Interviewer: The target is the DsbD N-terminal domain-containing thiol:disulfide interchange protein from Deinococcus.

Target sequence: MMSPALFSVLALLGTPTPAPVTLGAQAGQTATLRMDLALRDTLLSREAPNLLTLQTPWGQVQTRPSGTAHRDPAYAGYFGQVRPMTLKVKVPAQVRAGRYAAQLTADLFVCDTADKLCTRRTLKLPVQLQVGKVARPGTLTLKDEHLRPARLRRGLTGN

Starting binder: DEEIMRAIENGEDEELVKKVDSMVDEVKEKDANLGIYEVEYKGKKYSLRVYKFSSIDEDEEAKKEKWFIMYGNYVLEVKEIKQ

This is the structural model for those sequences.
């Protein structure tokens, strides 16, 4: 078996992270995050309690994935197409211009049909909110590599 | 719980896999939302829950990164039964 340190490093390298996202807004205006799920090899459950939360210093907003059912009846409980999502947060009028930390939390129930494995995937992604700029929506796309369940296995080199 | 899930996932125990397949088939045949079964594996007892995602427990104490085995529109959840 590989040493614990080597195993931990390889596990970290095998978990891709989406690029950081920045939103721009002026005080008193709405900051907007547009989200898309571009899933080709994984399926998102239509019936599980999926939840996307954008947490800012001034409050949070939540949304849930929606879309069309998978065309194959054997997978009708999963999305075939997920509609793009929008999360909007009002920046209070008295907030000073500057950069503020926000966080997107994605709680998603995803399955890999090749491995027949599902997980409740929780991603916590940093979002920067720039106050004092003309409104500029942020865009975030989550792909298979961000959500795919890891196989239950004995080790990276243990066959 | 990981060991029994690997055995089911990888097909390492043919008797266990056949039993699990029949449990899933029973739930599907009855069009049930939930089937609860008990099995023994390597000297431990396990509760096997076969259900649709719509029946997932949303308890705040539920674990993040929870694992399920996929059977079409159904999923299998395994919990050790402790004395």
């Amino acid at each position: 078996m590989m040493s614990p340190a080597l195993f931990s490093v390889l596990a970290l390298l095998g978990t891709p992270t989406p690029a950081p996202v920045t939103l721009g807004a002026q005080a008193g205006q709405t900051a907007t995050l547009r989200m898309d799920l571009a899933l080709r090899d994984t399926l998102l459950s239509r019936e599980a309690p999926n939840l996307l939360t954008l947490q800012t210093p001034w409050g949070q907003v939540q949304t849930r994935p929606s879309g069309t059912a998978h065309r194959d009846p054997a997978y009708a409980g999963y999305f075939g197409q997920v509609r793009p999502m929008t999360l909007k947060v009002k920046v209070p009028a008295q907030v000073r211009a500057g950069r503020y930390a926000a966080q997107l939390t994605a709680d998603l129930f995803v399955c890999d049909t090749a491995d027949k494995l599902c997980t409740r995937r929780t991603l916590k992604l940093p979002v920067q909110l720039q106050v004092g700029k003309v409104a500029r929506p942020g865009t975030l796309t989550l792909k298979d590599e961000h959500l795919r369940p890891a196989r239950l296995r004995r080790g990276l080199t243990g066959n | 719980d990981e060991e029994i899930m690997r055995a089911i996932e990888n097909g390492e125990d043919e008797e266990l896999v056949k039993k699990v397949d029949s449990m899933v088939d029973e739930v599907k045949e009855k069009d049930a939302n939930l089937g609860i079964y008990e099995v023994e594996y390597k000297g431990k007892k396990y509760s096997l829950r076969v259900y649709k995602f719509s029946s997932i427990d949303e308890d705040e104490e539920a674990k993040k990164e929870k694992w399920f085995i996929m059977y079409g529109n159904y999923v299998l959840e395994v919990k050790e039964i402790k004395q």

Every structure and binding outcome here is a computed prediction, not a measurement.

Binder strand residue M70 packs against target Y75, Y78, C111, T113, K116 and C118, and shares a backbone hydrogen bond with K116. Does M70P weaken or strengthen binding?

Designer: It is predicted to weaken it, and no reliable pose emerges. Proline lacks both a backbone NH and methionine's reach, so strand pairing and packing probably suffer.

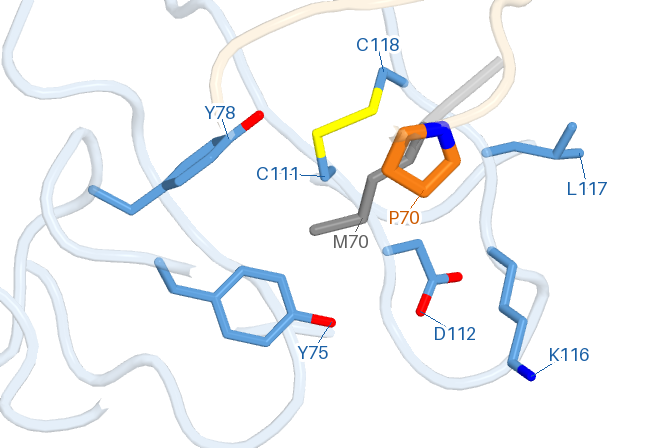
M70P near target Y75, Y78 and K116, with the old side chain gray, the new orange and target residues blue. These views use one predicted model apiece and draw its polar contacts as dashes; the description keeps to bonds found in a majority of the models.

Interviewer: In the binder's loops, F53 lies against target S45, E47, A48, Y78, F109, C111 and C118, while G72's backbone hydrogen-bonds to Y78. What affinity change is expected for F53A with G72A?

Designer: A large predicted decrease, with no dependable pose. Alanine may leave the ring's space empty or strain the glycine loop; either mutation could be responsible.

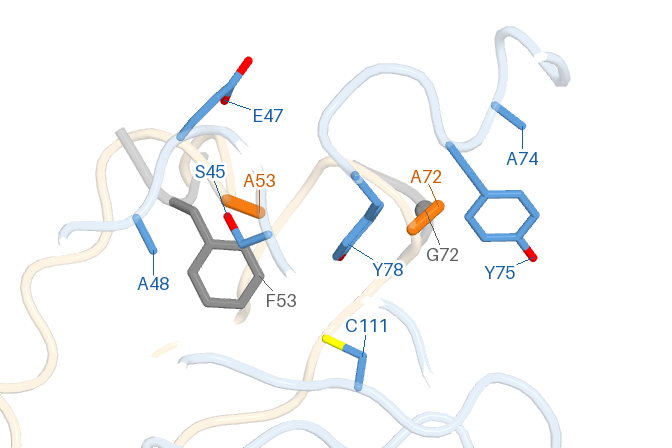
F53A and G72A overlaid on the earlier pose, near target E47, Y75 and Y78.

Interviewer: Binder K64, in a helix, grazes target R120; neighboring E65 grazes T119 and R120. How do K64Q and E65V alter the interaction?

Designer: The modelled interaction is greatly diminished, and the placement becomes uncertain. Losing an acid near arginine might matter, but such faint contacts don't explain the drop.

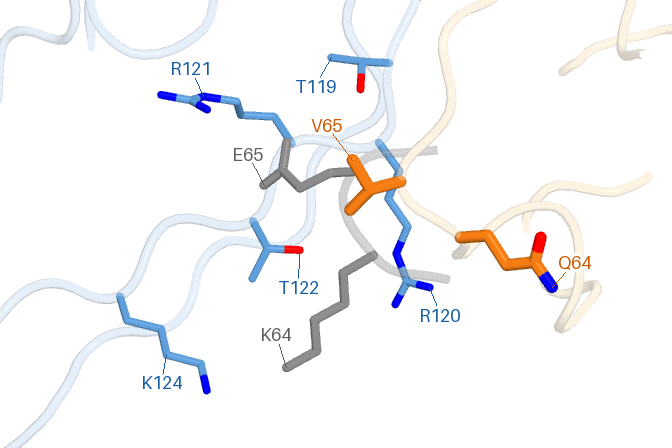
K64Q and E65V overlaid on the earlier pose, near target T119 and R120.

Interviewer: R6, in the binder's first helix, only brushes target R153. What happens to binding with R6L plus F53K, which replaces that well-packed ring?

Designer: It is predicted to fall sharply, leaving no trustworthy pose. I suspect the charge lysine brings to a largely nonpolar patch, though that isn't isolated.

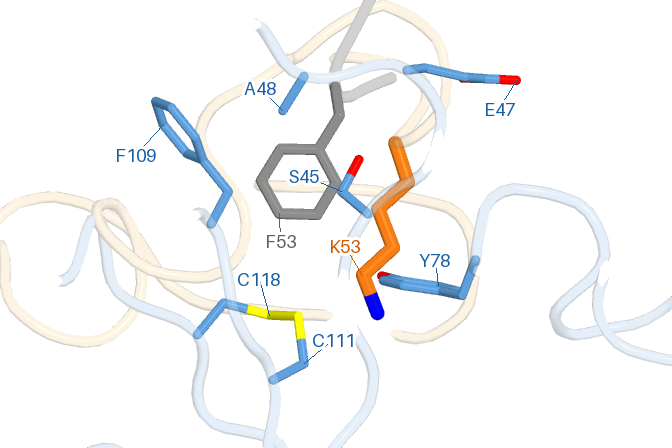
F53K overlaid on the earlier pose, near target Y78, F109 and C111.

Interviewer: Binder E9, on the same helix, skims target D115 and L117; loop residue S54 touches E47. How does E9Y with S54K compare with the incumbent?

Designer: It probably matches the incumbent, which stays. Y9 meets target K116 and K54 still touches E47. Binder V75 gains target F109, but F53 loses A48, C111 and C118, so gains and losses may cancel.

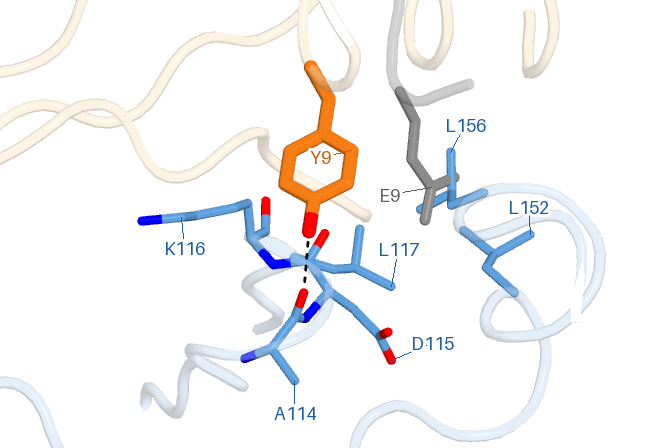
E9Y near target D115, K116 and L117.

Interviewer: Does E9I alone, replacing that lightly touching glutamate, weaken or strengthen binding?

Designer: It strengthens predicted binding, and this candidate becomes the incumbent. I9 packs against target K116 and L117. Isoleucine plausibly suits leucine and lysine's hydrocarbon stem, while removing an acid near target D115. Elsewhere, binder I56 reaches target P49 and D57 forms a salt bridge with R120, though W67 loses A150.

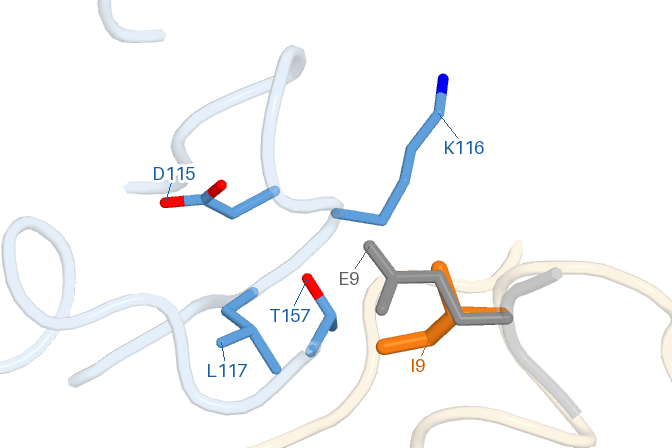
E9I near target K116 and L117, with the old binder overlaid on the new pose.

Interviewer: Binder F53 and M70 both still contact target Y78, C111 and C118. What affinity change is expected for F53L with M70K?

Designer: A large computed decrease, without a credible pose. Leucine may fit the ring's space poorly, or lysine may bury a charge; I can't separate the two.

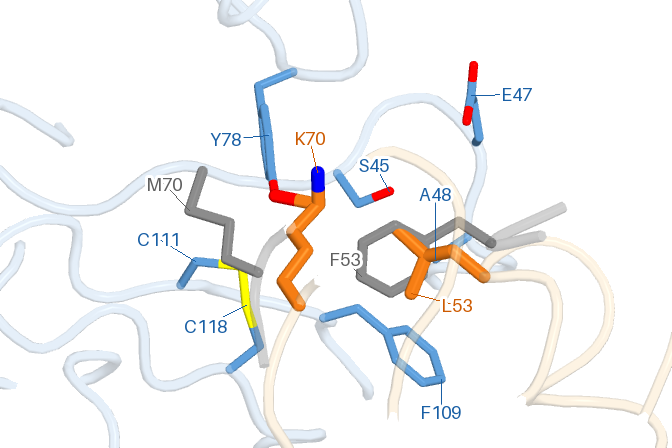
F53L and M70K near target Y78, F109, C111 and C118.

Interviewer: Binder I9 rests on target K116 and L117, and loop residue I56 on P49 and F109. How do I9Q and I56V alter the interaction?

Designer: The predicted interaction is diminished. Q9 trades its packing for hydrogen bonds to the backbone of target D115 and K116, and the shorter V56 keeps only F109. Binder F68 gains F109 while F53 loses C118. The new polar bonds apparently don't repay the lost packing.

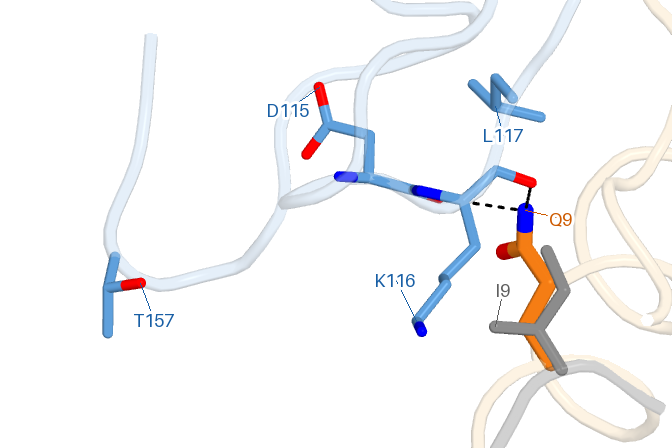
I9Q near target D115, K116 and L117.

Interviewer: Binder E2, in the first helix, touches target L156, and strand residue V75 touches C118. What happens to binding with E2L and V75I?

Designer: It likely stays put, and the incumbent remains. Both keep their partners, and binder N73 picks up packing with target Y75. Extra hydrocarbon here seems to add little.

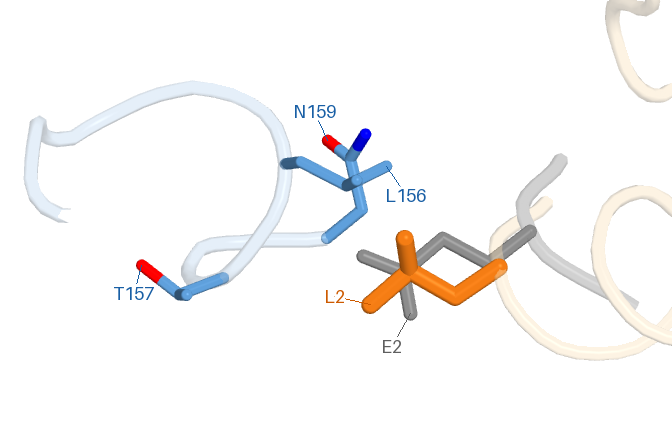
E2L near target L156, T157 and N159.

Interviewer: Binder R6 now has no steady contact, while F53 covers target S45, A48, Y78, F109, C111 and C118. How does R6L with F53M compare with the incumbent?

Designer: It probably outperforms the incumbent, and both mutations carry forward. L6 packs on target L152, joined by binder E2 and M5. M53 retains only Y78 of those partners; binder W67 regains A150 and I56 loses P49. The nonpolar cluster around L152 may drive the gain, though neither mutation appears alone. R6L also accompanied F53K, which casts further suspicion on that lysine.

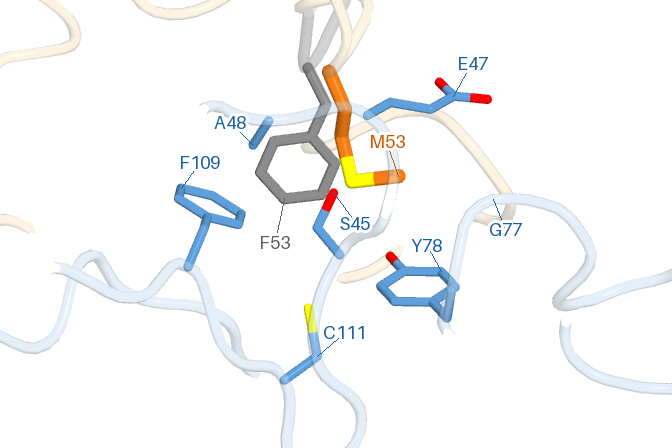
F53M near target E47, G77 and Y78.

Interviewer: Binder loop residue W67 contacts target L117, T119, P149 and A150; strand residue E77 has no lasting partner. Do W67Y and E77S weaken or strengthen binding?

Designer: They strengthen it in the model, giving a new incumbent. Y67 keeps all but L117, and S77 remains unengaged. Binder E12 gains a salt bridge with target R154, M53 touches E47, and N73 hydrogen-bonds to P73's backbone, while F68 loses its C118 packing. The smaller ring may let the binder settle differently, but the credit belongs to the pair.

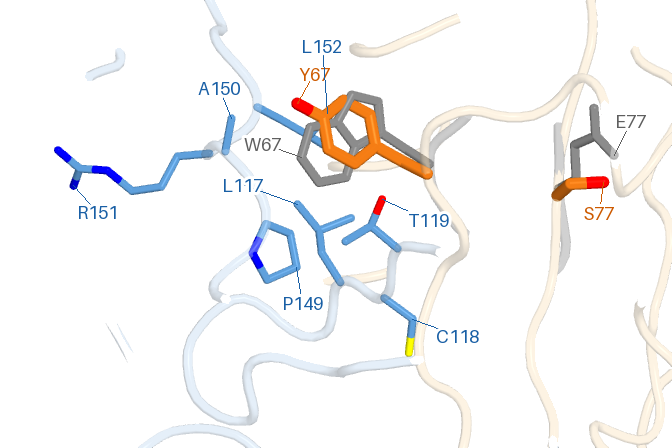
W67Y and E77S, with target T119, P149 and A150.

Interviewer: Binder I9 still contacts target K116 and L117, and M70 lies among Y75, Y78, C111, T113, K116 and C118. What affinity change is expected for I9L with M70Q?

Designer: A predicted decrease. L9 loses L117. Q70 keeps the backbone bond and hydrogen-bonds to Y78, but loses T113. Binder M53 swaps target G77 for S45 and F109, and N73 loses its bonds to P73 and A76. Leucine's shape or glutamine's polarity could be the cost.

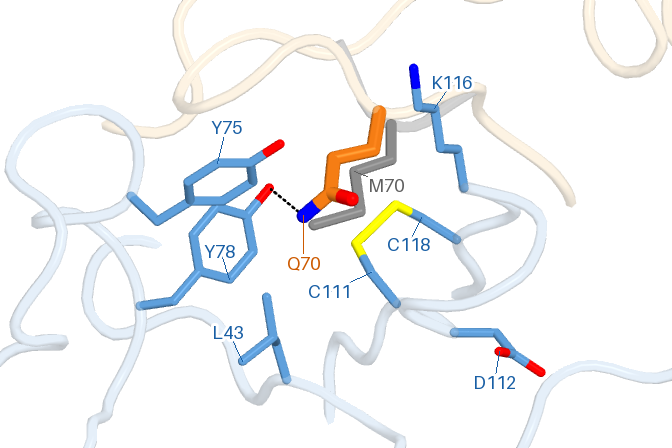
M70Q near target Y75, Y78, C111 and K116.

Interviewer: Binder helix residue K63 grazes target R120, and loop residue K66 hydrogen-bonds through its backbone to T119. How do K63D and K66I alter the interaction?

Designer: It is greatly diminished in the prediction, with no reliable placement. The contacts don't say why, though branched isoleucine might distort the loop.

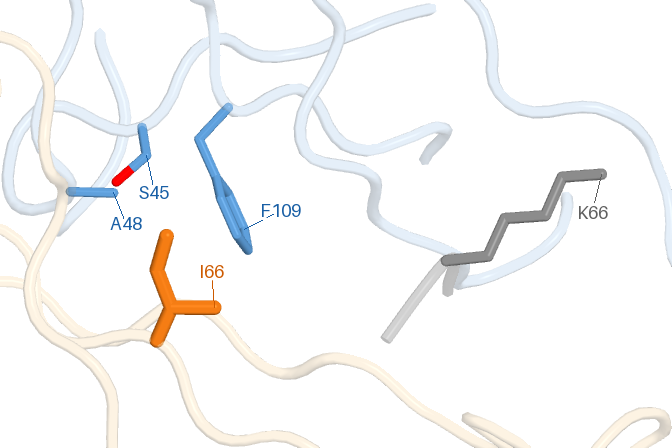
K66I overlaid on the earlier pose, with target S45, A48 and F109.

Interviewer: Binder E2 touches target L152, and helix residue A62 makes a backbone hydrogen bond to R120. What happens to binding with E2P and A62V?

Designer: It likely drops steeply; no convincing pose appears. Valine might crowd the approach to R120, or proline might alter the first helix's start.

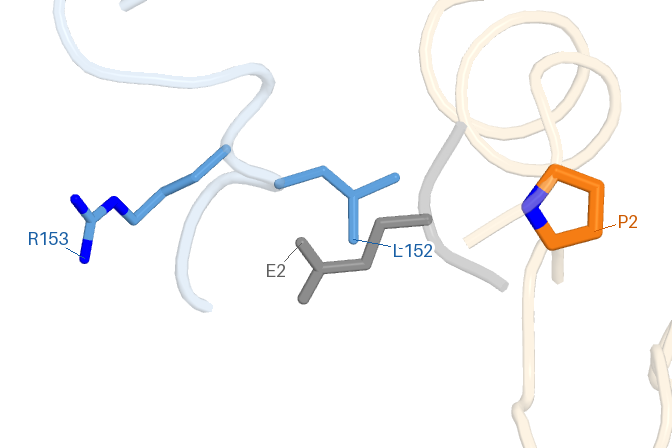
E2P overlaid on the earlier pose, near target L152 and R153.

Interviewer: With binder I9 on target K116 and L117, and K66 bonded to T119, how does I9L with K66T compare with the incumbent?

Designer: It probably underperforms the incumbent. T66 preserves the backbone bond and binder E3 gains target R154, but L9 again misses L117. That repetition suggests isoleucine's branching matters, although I9L never appears alone.

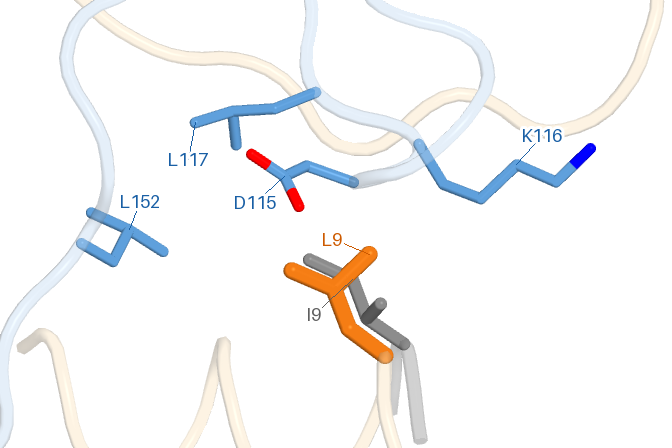
I9L near target K116 and L117.

Interviewer: Which design comes out best?

Designer: The one carrying R6L, E9I, F53M, W67Y and E77S. It is predicted to bind far better than the start, with a confidently modelled interface.

Final binder: DEEIMLAIINGEDEELVKKVDSMVDEVKEKDANLGIYEVEYKGKKYSLRVYKMSSIDEDEEAKKEKYFIMYGNYVLSVKEIKQ

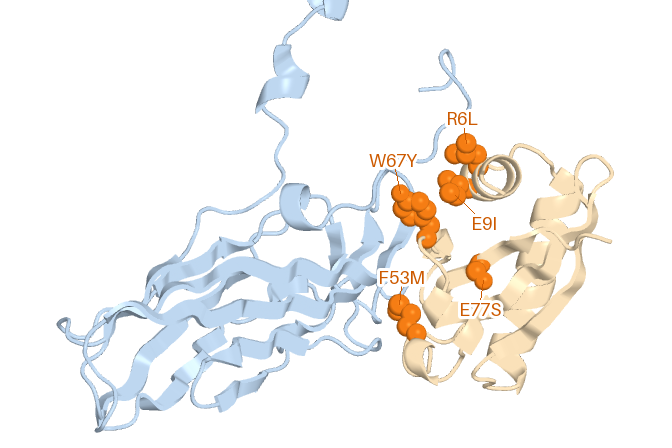
The final complex, target pale blue and binder pale orange, with mutated side chains as orange spheres.

Interviewer: What does this target want from a binder?

Designer: The predictions favor a strand pairing binder F68 and M70 with the backbone of target C118 and K116, with methionine's flexible, nonpolar side chain beside Y75 and Y78. They favor isoleucine at binder 9 against target K116 and L117, the only gain traced to a single mutation. They also support leucine at 6 against L152, methionine or phenylalanine at 53 against Y78, isoleucine at 56 against F109, and an aromatic at 67 against P149 and A150.

Around that core, the best model has binder E12 and D57 pairing with target R154 and R120, and N73 bonding to the target loop's backbone.

The predictions disfavor proline at binder 70. With the caveat that these mutations came in pairs, they also argue against lysine or glutamine at 70; alanine, lysine or leucine at 53; glutamine or leucine at 9; and disturbing residues 62 to 66, however light their contacts look.